User: The target is the flagellar secretion chaperone FliS from Alphaproteobacteria.

Target sequence: MNAHVHQRAAAAYGQAAQTIPPLRQIVMLYDGAILRLQEAKRAIAENRIEDRHRAVSKAAAIIDALHGCLDFERGGEVATHLDRFYTYVSFRMRLIDVRNDPSICDELIARLGEMRGSWAAIENSEPAATG

Starting minibinder: SLIKEILDALEERIEELENSEFSEENYFALLSLKSPFNFVFAWGKEYGDEDVEEKLKRAKELRKRFLKVLRRFEEERRRR

Modelled complex:
């Protein structure tokens, strides 16, 4: 993995340096969204409608934040791809509440997990050289 | 289309709730529909669908039905 992929991924979010690397912060947000979808699925199975809605709302807020932070000028094609991905996820999340459908939770957990894996792989390939 | 899918699902759910009695479960189910409506109106034009104007008109009609059910449930909730 070369520095160009790492730089392009980081540029999609336009992040300044922080105590936690930007890619790690993104992975943590994905984990948070996945957790909330798992909670929503459990709430559906137990017919807890208010808890389902609360969990979906928290997951949607995380996705909206990830979506709203995209920097299309610096991120280019990567930002465009993520924009389409987050748009799709956002639509499907709202359908969880409308249909009370746990299969949508499963779909989104899988798709977010794949994208999380891509982010985590880039994070782990960070160059060993000090900057 | 994702907007058509949400509108189809919203219509089905609203129809069920229109024919339902007030209950706390039905009330919270109804309240949870606010987010899908807000999403459709905020993102509908940005989706680039050639039929977006018809879909937004449909969304407005469904929202009127939703608000009518919401008013009925809120009146029932307040009487208790």
């Amino acid at each position: 993995m070369n520095a160009h992929v790492h730089q392009r991924a980081a540029a999609a979010y336009g992040q300044a340096a922080q105590t936690i690397p930007p890619l790690r912060q993104i992975v943590m947000l994905y984990d948070g969204a996945i957790l909330r979808l798992q909670e929503a699925k459990r709430a559906i199975a137990e017919n807890r409608i208010e808890d389902r809605h609360r969990a979906v709302s928290k997951a949607a807020a995380i996705i909206d934040a990830l979506h709203g932070c995209l920097d299309f000028e610096r991120g280019g094609e990567v930002a465009t791809h993520l924009d389409r991905f987050y748009t799709y996820v956002s639509f499907r999340m709202r359908l969880i509440d409308v249909r009370n459908d746990p299969s949508i939770c499963d779909e989104l957990i899988a798709r977010l997990g794949e994208m999380r894996g891509s982010w985590a792989a880039i994070e782990n390939s960070e160059p060993a050289a000090t900057g | 289309s994702l907007i058509k899918e949400i509108l189809d699902a919203l219509e089905e759910r609203i129809e069920e709730l229109e024919n339902s009695e007030f209950s706390e479960e039905n009330y919270f189910a109804l309240l949870s529909l606010k987010s899908p409506f807000n999403f459709v109106f905020a993102w509908g034009k940005e989706y680039g669908d050639e039929d977006v104007e018809e879909k937004l008109k449909r969304a407005k009609e469904l929202r009127k039905r939703f608000l009518k059910v919401l008013r009925r449930f809120e009146e029932e909730r307040r009487r208790r």

Model: All structures and binding outcomes here are computed predictions, not measurements.

User: Is P36W/Y47S bad news for binding?

Model: Yes, predicted binding is far weaker. In the starting design, our template, binder Pro36 rests against target Arg94 and Val98, and binder Tyr47 reaches from a loop to target Thr87 and Phe91. The variant has no reliable pose. Tryptophan may crowd the interface while serine gives up aromatic contact.

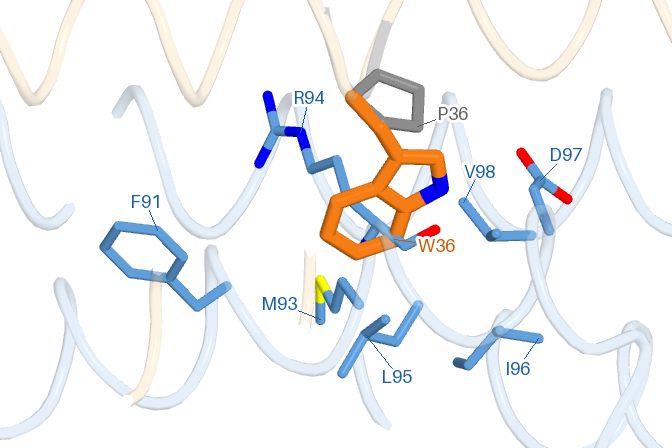
P36W overlaid on the template's pose, with the old side chain gray, the new one orange and target residues, including Arg94 and Val98, blue. The close-ups each come from a single predicted structure, whose polar contacts are dashed; a bond that most other predictions lack is treated as absent in the text.

User: Would L2I/P36D bind any differently from the template?

Model: Yes, far more weakly in the prediction. Binder Leu2, in the first helix, normally meets target Tyr88 and Phe91, but this variant cannot be placed with confidence. Isoleucine may fit differently there, and aspartate at binder position 36 may be unwelcome beside the target's nonpolar Val98.

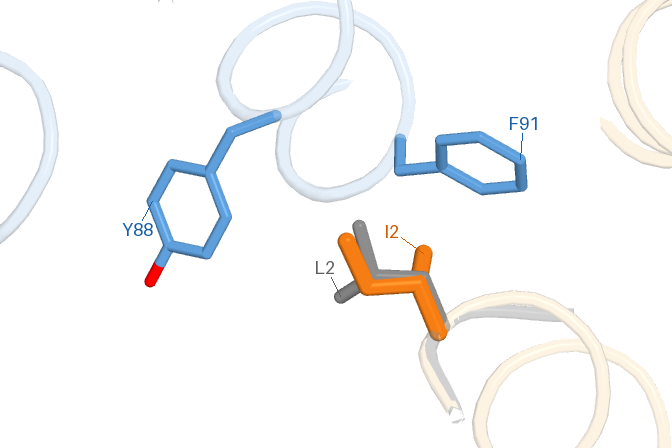
L2I overlaid on the template's pose, near target Tyr88 and Phe91.

User: Is the L2I/E5Y variant a stronger binder?

Model: No, it is predicted to be much weaker, with no dependable pose. Binder Glu5 forms salt bridges with target Arg92 and Arg99 and touches Leu95. Tyrosine lacks that charge, which could explain the loss, though L2I may contribute.

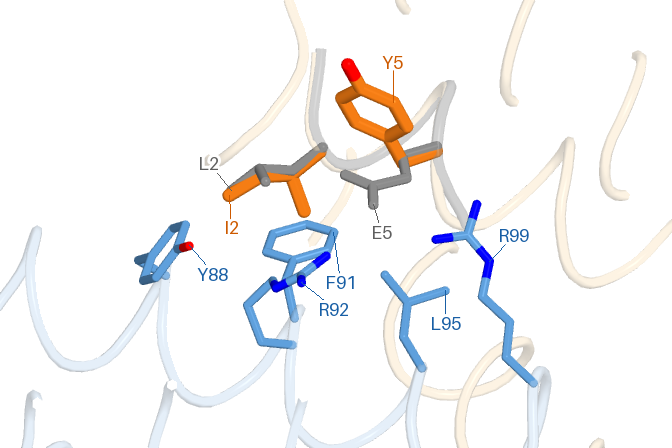
L2I/E5Y overlaid on the template's pose, near target Tyr88, Phe91, Arg92 and Arg99.

User: Is A9R/F28S harmful or helpful?

Model: Very harmful, by prediction. Binder Ala9 lies against target Val98 and Arg99, and binder Phe28, in the second helix, against target Glu50. No convincing pose emerges. The new arginine may repel target Arg99, and serine offers little surface in place of a ring.

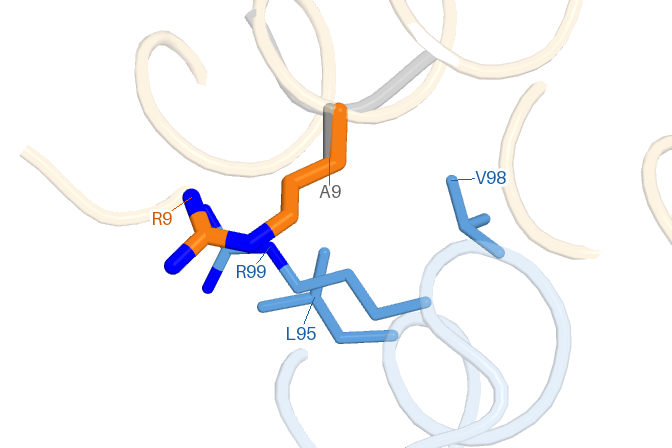
A9R overlaid on the template's pose, near target Leu95, Val98 and Arg99.

User: Which way does affinity move with S35D/F39P?

Model: Downward, as computed. Binder Ser35 hydrogen bonds to target Arg94, whereas aspartate bonds to target Ser57. Binder Phe39 covers target Ser90, Phe91 and Arg94; proline loses Ser90 and may strain the second helix. Binder Trp43 also shifts from target His67 to Phe91, and binder Ala9 leaves target Val98.

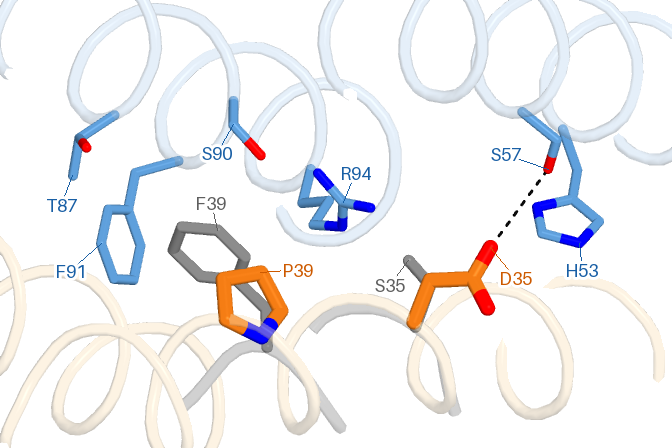
S35D/F39P with target Ser57, Ser90, Phe91 and Arg94.

User: What does I6V/S32L do to binding?

Model: Decline, and the predicted drop is large. Binder Ile6 contacts target Phe91 and Leu95, while binder Ser32 hydrogen bonds to target Arg52 and nestles against His53 and Asp97. The variant's placement is uncertain. Valine may be too short, and leucine adds bulk without serine's hydroxyl.

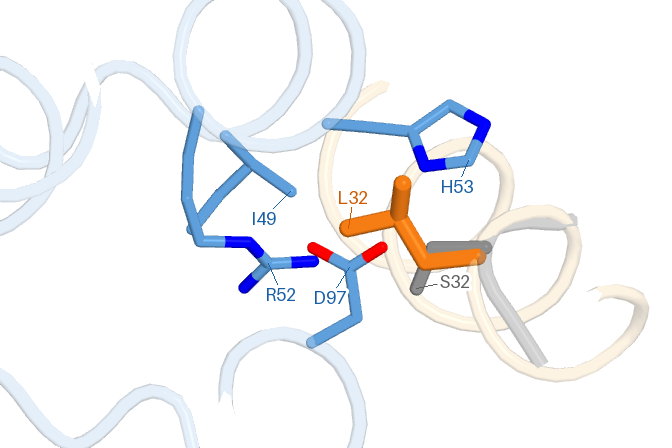
S32L overlaid on the template's pose, near target Arg52, His53 and Asp97.

User: Does L10T/E25V spell trouble for binding?

Model: Yes, modelled binding is far worse, with no trustworthy pose. Binder Leu10 touches target Val98, and binder Glu25 hydrogen bonds to Asn47 in a target loop. Threonine offers less nonpolar surface and valine's side chain cannot hydrogen bond, so either could be responsible.

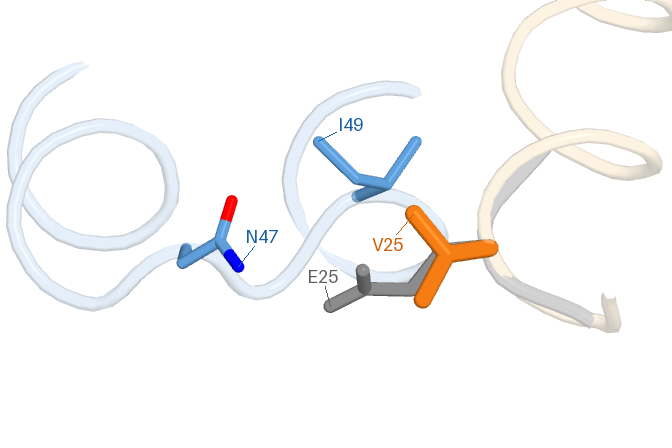
E25V overlaid on the template's pose, near target Asn47 and Ile49.

User: Would I3L/S35A change how the binder holds the target?

Model: Yes, it is predicted to bind more strongly, and it becomes the template. Binder Ile3 touches target Phe91, while leucine makes no consistent contact. Binder Ala35 loses serine's hydrogen bond and only grazes target His53 and Arg94. Binder Ala9 and Trp43 also let go of target Val98 and His67, respectively. These contacts do not explain the gain, though alanine may stabilize the helix.

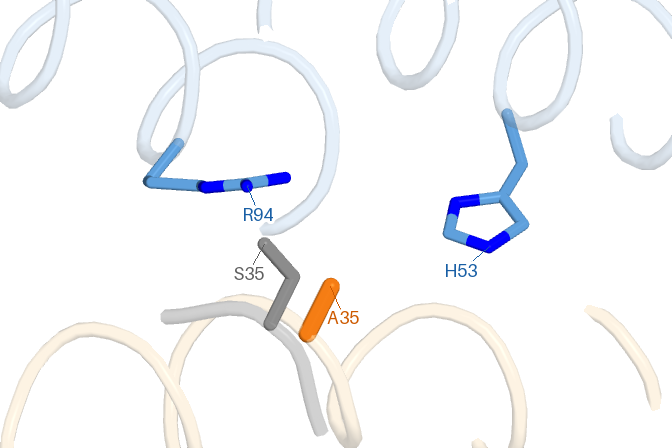
S35A with target His53 and Arg94.

User: Does S32G/W43G make a stronger binder?

Model: No, a far weaker one is expected, and no clear pose emerges. The replacements remove the hydroxyl that binder Ser32 offers target Arg52, and the ring that binder Trp43 now sets against target Thr87. Two glycines may also loosen the second helix.

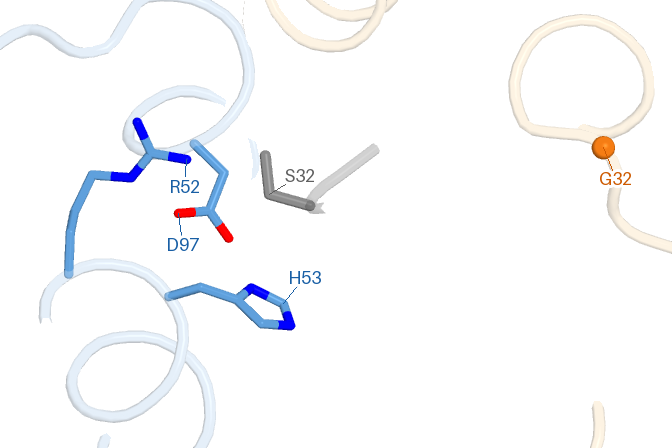
S32G overlaid on the template's pose, near target Arg52, His53 and Asp97.

User: Does L10M/P36D help or harm?

Model: It greatly harms predicted binding. Binder Met10 keeps leucine's contact with target Val98. Binder Asp36 stays on that valine too, and makes a salt bridge with target Arg94, where proline only packs. However, binder Ser32 loses target Arg52 and Asp97, and binder Leu33 loses target Val98. Those losses may outweigh the bridge and some new packing elsewhere.

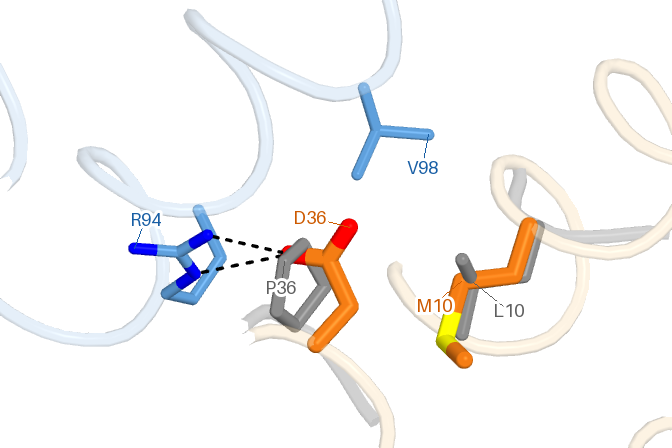
L10M/P36D with target Arg94 and Val98.

User: Where does affinity go with L3I/I6F?

Model: Sharply upward in the prediction, making this the template. Restored binder Ile3 regains target Phe91. Binder Phe6 keeps isoleucine's contacts with target Phe91 and Leu95 and adds Arg94, although binder Tyr47 loses target Thr87. The larger ring plausibly fills this patch better, but neither replacement is tested alone.

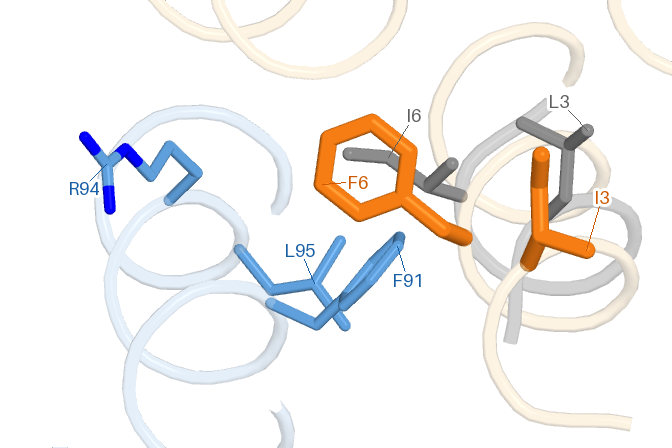
L3I/I6F with target Phe91, Arg94 and Leu95.

User: What verdict describes the effect of A29M/S32K?

Model: Decline, a steep one as modelled. Binder Met29 leans on target Ile49, which alanine only brushes. Binder Lys32 forms a salt bridge with target Glu50 and keeps His53, but loses serine's contacts with target Arg52 and Asp97. Binder Phe28 and Pro36 also lose target Glu50 and Arg94, respectively, suggesting that the longer side chains disturb the surrounding fit.

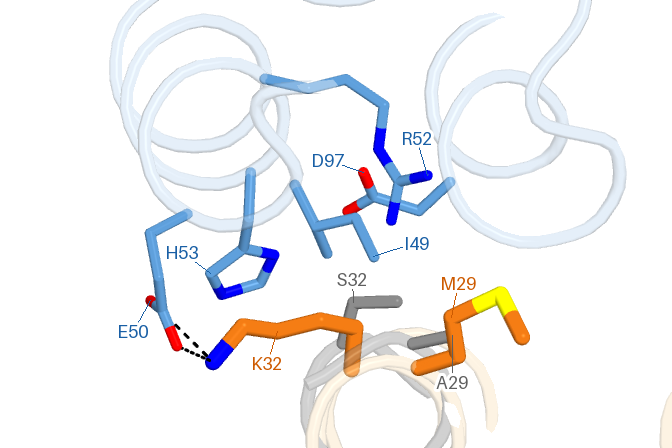
A29M/S32K with target Ile49, Glu50, Arg52, His53 and Asp97.

User: Is E5Q/L10W bad news for the binder?

Model: Yes, computed binding is much weaker. Binder Glu5 only skims target Arg99 in this template, and glutamine has no lasting contact. Binder Trp10 meets target Val98 as leucine does, but that valine gains binder Phe6 and loses binder Pro36. Tryptophan's bulk may upset the packing, though these small shifts hardly explain so large a drop.

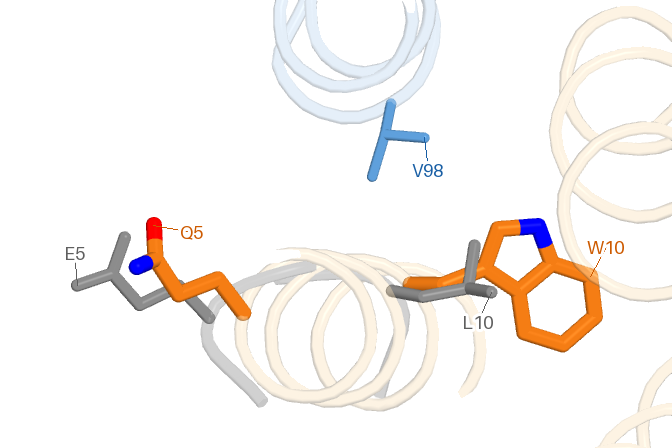
E5Q/L10W with target Val98.

User: Would I3R/F6W bind differently from the template?

Model: Yes, predicted binding is far weaker, with no credible pose. Binder Ile3 and Phe6 both lie against target Phe91. Arginine brings charge to that nonpolar spot, and tryptophan may exceed the space that phenylalanine fills.

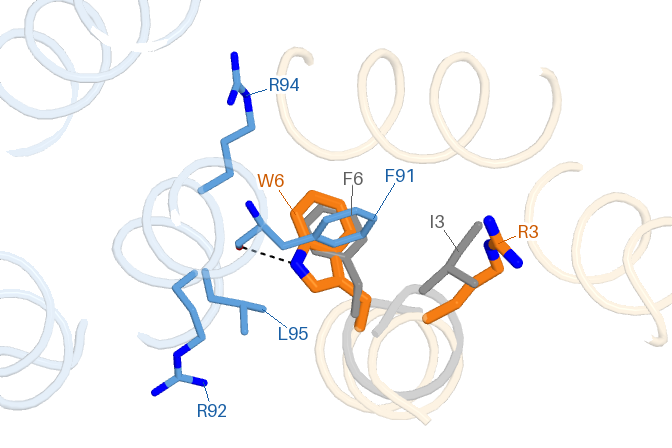
I3R/F6W overlaid on the template's pose, near target Phe91, Arg92, Arg94 and Leu95.

User: Is the L2K/F28E variant stronger?

Model: No, it is modelled as weaker. Binder Lys2 keeps target Phe91 but loses Tyr88. Binder Phe28 covers target Ile49 and Glu50; glutamate retains Ile49 but puts a negative charge near Glu50, probably causing repulsion. Binder Pro36 also loses target Arg94.

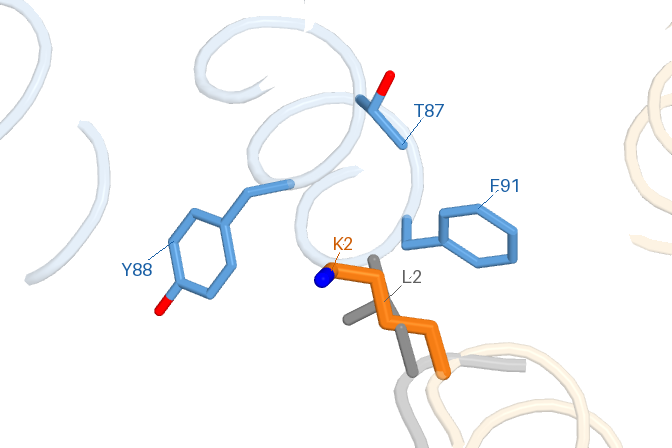
L2K with target Thr87, Tyr88 and Phe91.

User: Is L2D/E25N helpful or harmful?

Model: Harmful, the prediction suggests. Binder Asp2 loses target Tyr88 and scarcely reaches Phe91, which binder Ile3 also loses. Binder Asn25 stays on target Ile49 and hydrogen bonds to Asn47, now through that residue's backbone. Binder Glu5 regains a salt bridge with target Arg99, apparently too little to offset the lost packing.

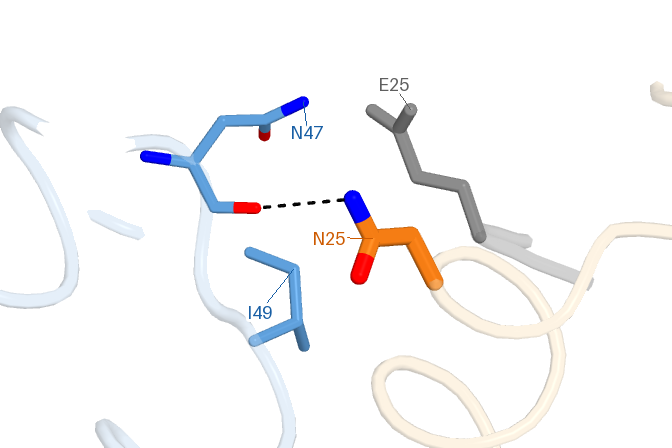
E25N with target Asn47 and Ile49.

User: Which design is best overall?

Model: The one carrying I6F/S35A relative to the start, with binder position 3 back at isoleucine. It is predicted to bind far better than the starting design, with a confidently modelled interface.

Its sequence: SLIKEFLDALEERIEELENSEFSEENYFALLSLKAPFNFVFAWGKEYGDEDVEEKLKRAKELRKRFLKVLRRFEEERRRR

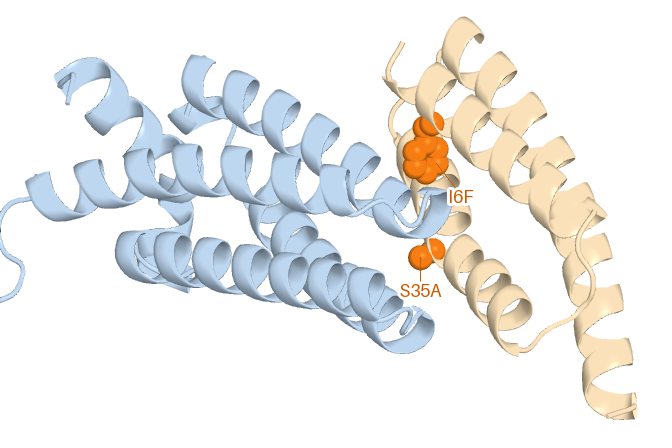
The final complex, with the target pale blue, the binder pale orange and the I6F/S35A side chains as orange spheres.

User: What does this target want from a binder?

Model: The predictions favor nonpolar cover for the target helix bearing Tyr88, Phe91, Leu95 and Val98. Binder Leu2, Ile3, Phe6, Phe39 and Trp43 gather around target Phe91, while binder Leu10, Leu33 and Pro36 meet target Val98, whose backbone hydrogen bonds to binder Arg13.

Nearby, they favor small, polar binder Ser32 bonding to target Arg52, binder Phe28 over target Ile49 and Glu50, and binder Glu25 bonding to target Asn47. Alanine suffices at binder position 35.

They disfavor variants with charge at binder positions 2, 3, 9, 28 or 36, tryptophan at 6, 10 or 36, leucine, glycine or lysine at 32, or new helix breakers in the second helix. Because the replacements come in pairs, each of these preferences remains an inference.